The target is a thioredoxin family protein from an unclassified Haladaptatus.

Target sequence: MTVTLKDFYADWCGPCKTQDPILDELEEDWGDVSFEKVNVDEEQDIANEYQVRSLPTLIIENDDGVVERFVGVTQREDIEAALEKASA

Starting nanobody, numbered sequentially along the chain: EVQLVESGGGLVQAGGSLRLSCAASGSISSIVRMGWYRQAPGKQRVVVASIDSGGNTDYSNSVKGRFTISRDNAKNTVYLQMNSLKPEDTAVYYCWLADSNFIMYWGQGTQVTVSS

Structure prediction before any mutation:
Amino acid sequence: MTVTLKDFYADWCGPCKTQDPILDELEEDWGDVSFEKVNVDEEQDIANEYQVRSLPTLIIENDDGVVERFVGVTQREDIEAALEKASA
Amino acid sequence: EVQLVESGGGLVQAGGSLRLSCAASGSISSIVRMGWYRQAPGKQRVVVASIDSGGNTDYSNSVKGRFTISRDNAKNTVYLQMNSLKPEDTAVYYCWLADSNFIMYWGQGTQVTVSS
């Protein structure tokens, strides 16, 4: 089961910068998960595909599709629960 | 809730100029950024320009030096001055904004057509 976390952000988004260190720490501990950053100013198609309307937005998906969606700054505990669900 | 109304599109000869306007109305929290996207037929929607509340601008490389974005904070309005227009600038131009909660809103778009 391939697990991906997509982090939808923009360079002008202050809360996105608050989210960054949380994701950096998670990436260290979750080496089997693909962490992808999606800049909405550069990847509008992808943002539209996932219906991203606010920033930051985290989408966790596996081979079966989207497992969880988080809007706004999301804490490590909630993200880890979704990653465990996606890995199961 | 929040409404964005674009105006100023139309048909123009290559080398000409157009000025787009977009007025935001409704129950608006503070606006942190406003800007423009465009979508040419059969192509992906791409960034054109944006401007924050302090007047800091960002432009795509394809429009730098030809387009100028500005805003009127009192009117919650953003403008795009498009000079030296080329046929490849033909697209639907969409206004957008992000509020202080970083919720994004888009307008319905205005057609710009540049003939050779």

All structures and changes in binding described here are computed predictions, and none has been confirmed by measurement.

## Round 1: F102L and I103L

The starting design is the first parent, and this round changes two neighbors in its CDR3 loop. F102 rests against target W12, C13 and P15 and forms a backbone-to-backbone hydrogen bond with target L55, while I103 only grazes target R53 and S54.

With F102L and I103L installed, the binder is predicted to be far inferior. It has no reliable modelled placement, so its contacts cannot be read. Leucine is hydrophobic but lacks the flat face of a ring, which may matter at position 102, although the pair cannot show which substitution is responsible. Neither is kept.

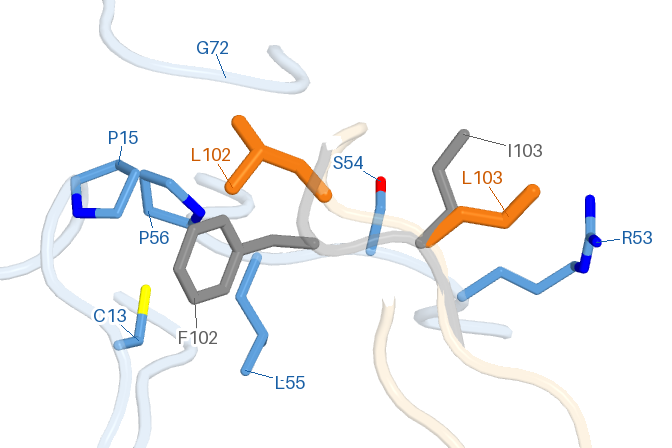
F102L and I103L laid onto the parent's pose near target C13, P15, R53, S54 and L55, with old side chains in gray, new ones in orange and target residues in blue. Here and below, any dashes link polar atoms that lie close in one sampled model; the text follows the consensus of the predictions, so the two can differ.

## Round 2: R33S and M104R

In the parent, R33 of CDR1 lies against target W12. M104 of CDR3 contacts target W12, R53 and L55, and its backbone hydrogen-bonds to that of R53.

Together, R33S and M104R appear to impair predicted binding, and the position of the binder becomes uncertain. Serine is probably too short to cover W12, and arginine would bring a positive charge into a largely hydrophobic site beside target R53. Either could explain the loss, and the parent stays.

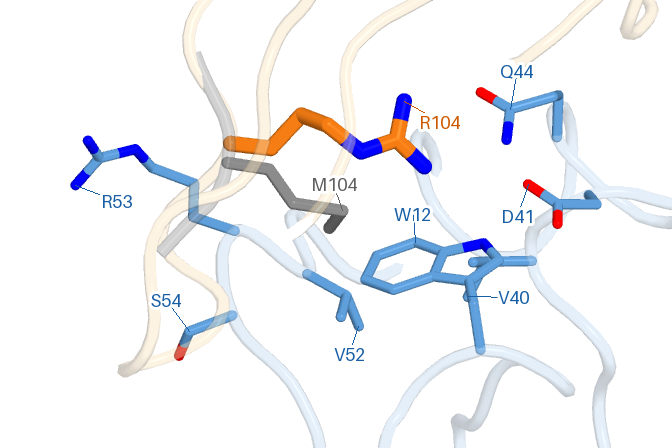
M104R laid onto the parent's pose, with target W12, V40, V52, R53 and S54.

## Round 3: A98V and I103W

Both substitutions enlarge CDR3 side chains. A98 touches target W12, and I103 sits at the fringe of target R53 and S54.

Bearing A98V and I103W, the binder is expected to bind less strongly. No dependable complex emerges. Valine branches close to the backbone and tryptophan is very bulky, so either might disturb the way the loop sits. Both are dropped.

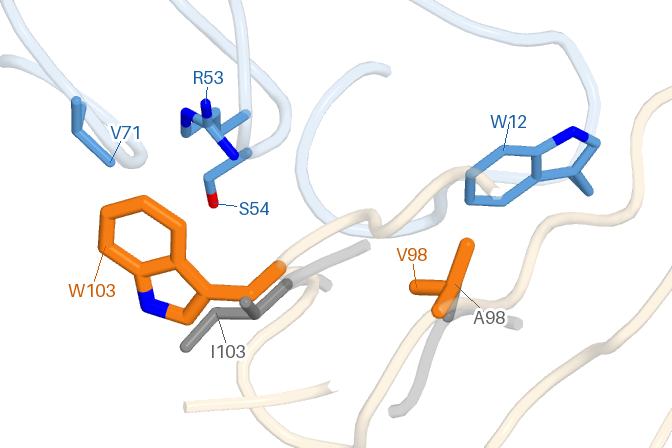
A98V and I103W, with target W12, R53, S54 and V71.

## Round 4: Y105W

Y105, toward the end of CDR3, makes only glancing contact with target R53.

With Y105W installed, the binder is predicted to be roughly equivalent to the parent. The tryptophan finds no lasting contact with the target, which suggests that this position lies at the edge of the interface, where a larger ring has little to gain. Y105 is retained.

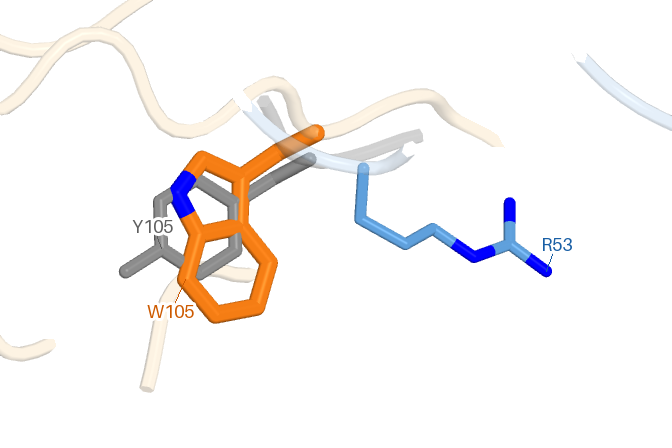
Y105W beside target R53.

## Round 5: F102W

This round changes F102 alone, the ring that lies against target W12, C13 and P15.

F102W appears to weaken binding in the prediction, and the binder no longer settles into a clear position. Aromatic character is evidently not enough. The fused rings of tryptophan may be too wide for the site while the backbone stays paired with target L55. The parent is unchanged.

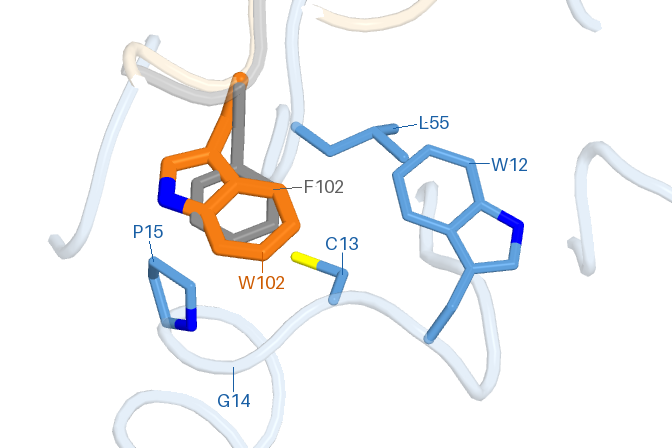
F102W, with target W12, C13, G14, P15 and L55.

## Round 6: M104E

The parent's M104 lies among target W12, R53 and L55, with its backbone bonded to that of R53.

Bearing M104E, the binder is predicted to bind far less strongly, and its placement is unreliable. A glutamate might seem a natural partner for R53, but the methionine also covers the nonpolar surfaces of W12 and L55. Stripping water from a carboxylate there probably costs more than a nearby positive charge can repay. The substitution is discarded.

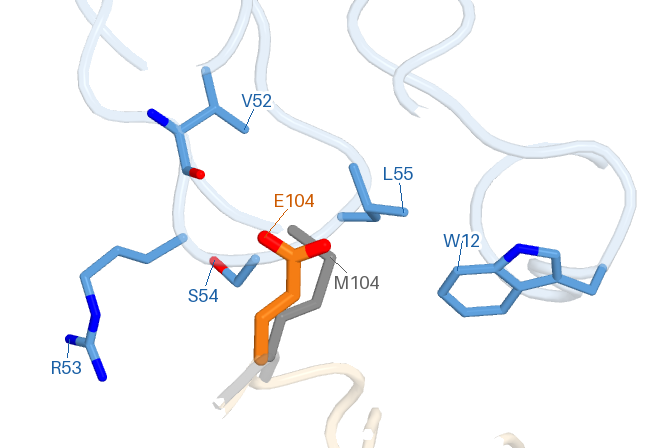
M104E laid onto the parent's pose, with target W12, V52, R53, S54 and L55.

## Round 7: M34R and I103L

M34 in CDR1 makes no consistent contact with the target, and I103 just brushes target R53 and S54.

With M34R and I103L installed, the binder is expected to be inferior. L103 now rests against target R53 and R34 stays out of contact, while the binder's framework Q44 loses its packing against target D45. These changes do not clearly explain the result. Position 34 usually points into a nanobody's core, where arginine could be disruptive, but its effect is not isolated here. Neither substitution is kept.

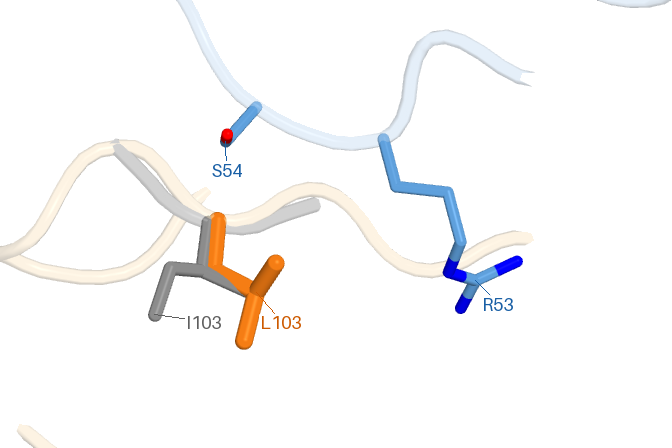
I103L beside target R53 and S54.

## Round 8: F102Y

This substitution adds a hydroxyl to the CDR3 ring that contacts target W12, C13 and P15.

F102Y appears to improve predicted binding. The tyrosine preserves those contacts and the backbone hydrogen bond with target L55, and it now packs against L55 too. No hydrogen bond is seen for the hydroxyl, so the gain may come from a slightly fuller fit with the same ring shape. This variant becomes the parent.

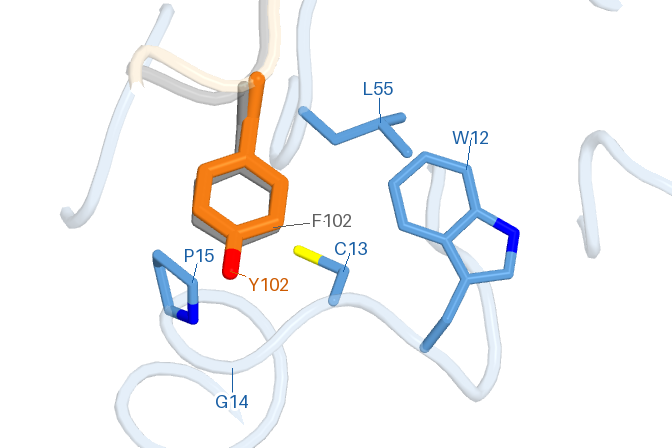
F102Y, with target W12, C13, G14, P15 and L55.

## Round 9: Y102N

The parent's Y102 packs against target W12, C13, P15 and L55.

Bearing Y102N, the binder is computed to bind much less strongly, with no trustworthy arrangement of the complex. Asparagine can hydrogen-bond, as tyrosine can, but it is short and offers little nonpolar surface. This supports the idea that the six-membered ring is what suits the site. Y102 stays.

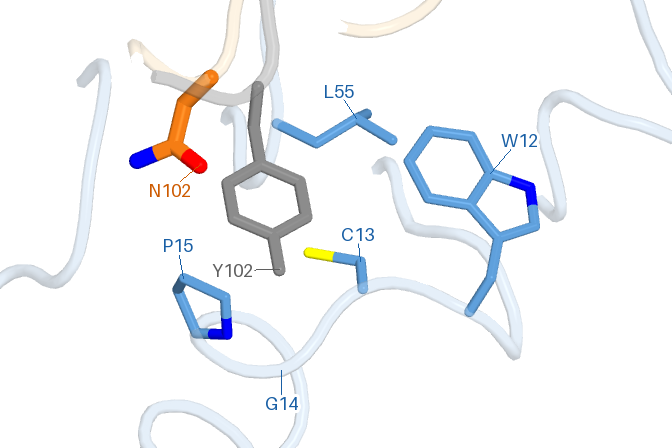
Y102N laid onto the parent's pose, with target W12, C13, G14, P15 and L55.

## Round 10: W96Q and A98Y

These substitutions remove one CDR3 aromatic and introduce another two positions along. In the parent, both W96 and A98 touch target W12.

With W96Q and A98Y installed, the binder is predicted to be far superior. Q96 has no persistent target contact, while Y98 reaches both W12 and L55 of the target. The binder's framework also engages further: Q39 hydrogen-bonds to target D45, V46 packs against target E42, and V47 pairs backbones with target D41.

The ring may cover the hydrophobic patch better from position 98, with the smaller residue at 96 making room. Neither substitution is tested alone, so the credit belongs to the pair, and both enter the new parent.

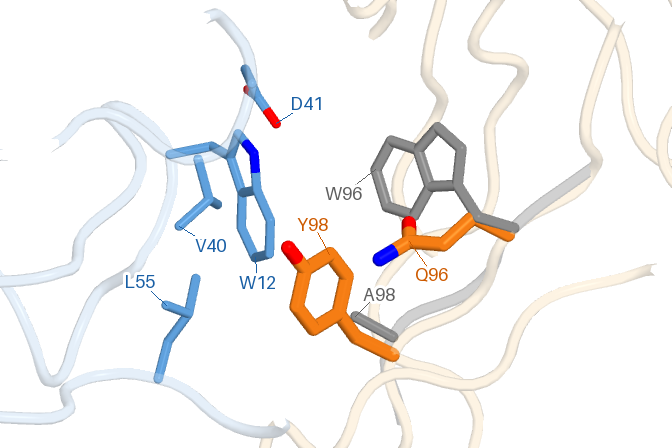
W96Q and A98Y, with target W12, V40, D41 and L55.

## Round 11: R33N

R33 of CDR1 still lies against target W12 in the new parent.

R33N appears to impair predicted binding severely. Asparagine still touches W12, and binder M104 gains a contact with target V52. However, the binder's Q39, R45 and V46 lose their respective contacts with target D45, Q44 and E42.

A long arginine can lay its positive charge over a tryptophan ring, an interaction that asparagine cannot reproduce. Losing it may alter how the whole binder sits, so touching the same residue need not mean an equally useful contact. R33 is retained.

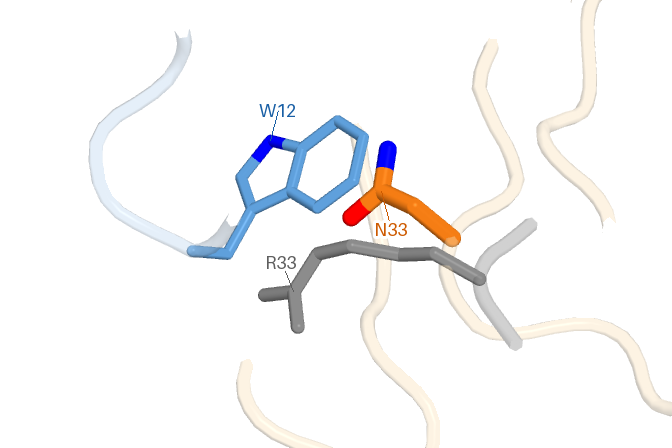
R33N beside target W12.

## Round 12: R33P

The same arginine, the CDR1 contact with target W12, now gives way to proline.

Bearing R33P, the binder is expected to bind far less strongly, and its position on the target is unresolved. Proline lacks arginine's reach and charge, and it also restricts the backbone and removes an amide hydrogen, which may distort the end of CDR1. The parent stands.

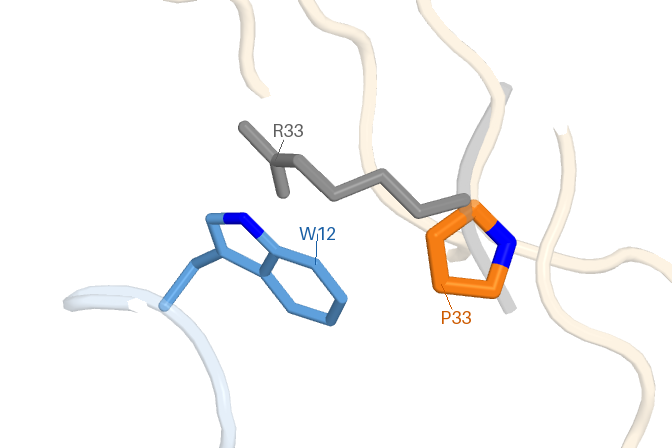
R33P laid onto the parent's pose beside target W12.

## Round 13: Y98F

This substitution removes only the hydroxyl from Y98, the CDR3 residue that spans target W12 and L55.

With Y98F installed, the binder is predicted to be greatly inferior. The ring keeps both contacts, but binder M104 trades target V40 for V52, and binder Q39 and V46 lose their hold on target D45 and E42. The hydroxyl seems to help set the binder's position, although it shows no hydrogen bond to the target in this parent, so the contacts do not fully explain the size of the loss. Y98 stays.

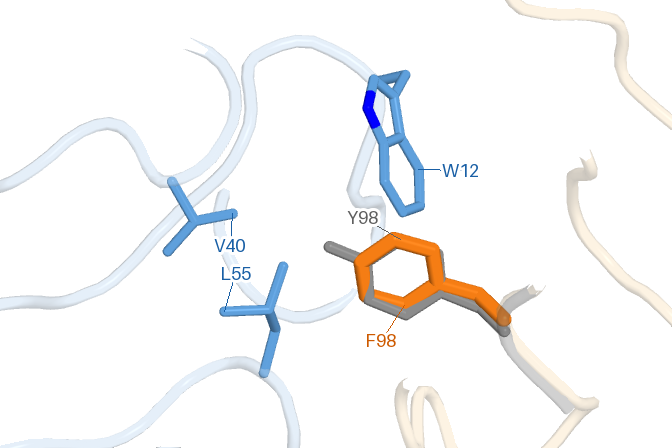
Y98F, with target W12, V40 and L55.

## Round 14: M104L

In the current parent, M104 packs against target V40, R53 and L55 and keeps its backbone hydrogen bond with R53.

M104L appears to strengthen modelled binding, and the binder shifts on the target. Leucine contacts W12, R53 and L55 and preserves the backbone bond, while binder Y98 gains a hydrogen bond to the backbone of target L55. In the framework, binder Q44 now bonds to the backbone of target E42, and the backbone of binder R45 bonds to target Q44. In exchange, binder Q39 and Q44 lose contacts with target D45, and R45 stops packing against target Q44.

Leucine is as nonpolar as methionine but more compact and less flexible, which may let the loop seat more snugly. This variant becomes the parent.

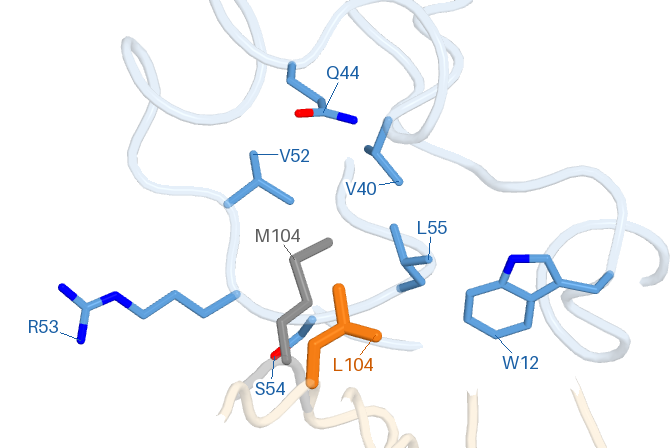
M104L, with target W12, V40, V52, R53, S54 and L55.

## Round 15: L104D

The parent's L104 fills the space among target W12, R53 and L55.

Bearing L104D, the binder is predicted to bind far less strongly, and no convincing placement is found. Aspartate is branched like leucine, but it is charged. As with glutamate in round 6, the likely problem is a carboxylate pressed against nonpolar surface, despite the nearby R53. L104 is kept.

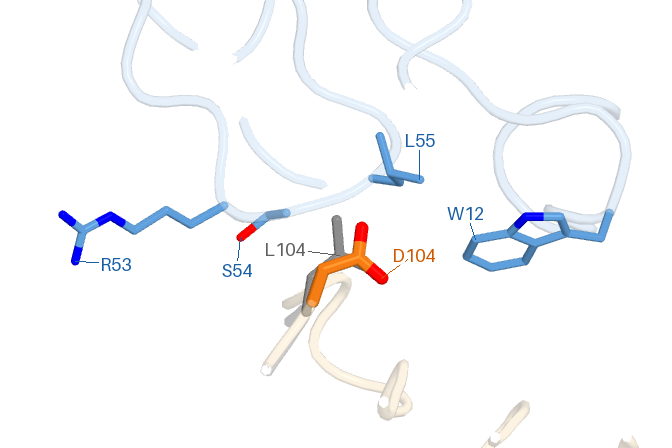
L104D laid onto the parent's pose, with target W12, R53, S54 and L55.

## Round 16: Y98F and Y102E

Y98 packs against target W12 and L55 and hydrogen-bonds to the L55 backbone. Y102 now lies against target P15 and G72, with its backbone still paired to L55.

With Y98F and Y102E installed, the binder is expected to be far inferior. F98 keeps its packing but loses the hydrogen bond, and E102 retains P15 and the backbone pairing but loses G72. Binder Q96 gains contact with target W12, while binder Q44 loses its bond to target E42. The missing hydroxyl and the missing ring could both contribute, in line with rounds 13 and 9. Neither substitution is kept.

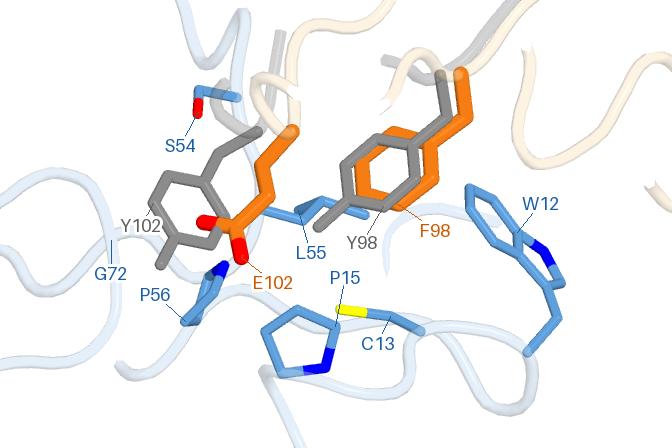
Y98F and Y102E, with target W12, C13, P15, L55, P56 and G72.

## What the target wants from a binder

The best design is the parent from round 14, carrying W96Q, A98Y, F102Y and M104L. It is predicted to bind far better than the starting nanobody, and its interface is modelled with confidence.

Final sequence: EVQLVESGGGLVQAGGSLRLSCAASGSISSIVRMGWYRQAPGKQRVVVASIDSGGNTDYSNSVKGRFTISRDNAKNTVYLQMNSLKPEDTAVYYCQLYDSNYILYWGQGTQVTVSS

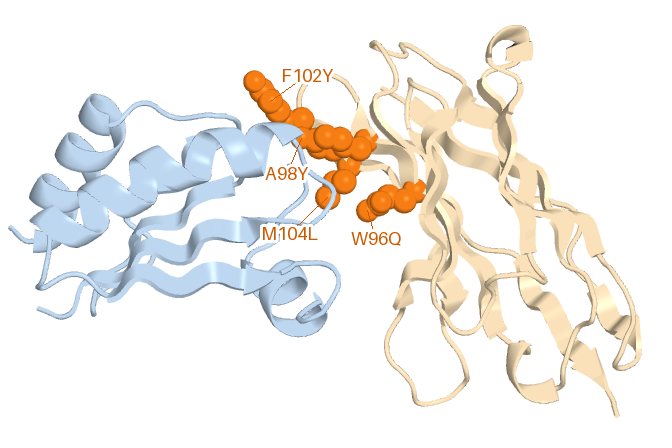
The whole final complex, with the target in pale blue, the binder in pale orange and the side chains that differ from the start as orange spheres.

The predictions favor a binder that surrounds target W12 and L55 while pairing its CDR3 backbone with target R53 and L55. Binder position 33 does best with arginine against W12. Position 98 favors tyrosine, adopted together with glutamine at 96, with its ring on W12 and L55 and its hydroxyl able to reach the L55 backbone. Position 102 favors a six-membered ring beside target P15, preferably tyrosine, and position 104 a nonpolar side chain, preferably leucine. Binder framework residues Y37, Q44 and R45 add hydrogen bonds to target D41, E42 and Q44, respectively.

The predictions argue against shorter residues at 33, removing the hydroxyl at 98, an oversized ring or a small polar residue at 102, and acidic residues at 104, however inviting target R53 may look. Positions 103 and 105 lie at the margin, and none of the variants that change them offers a predicted gain.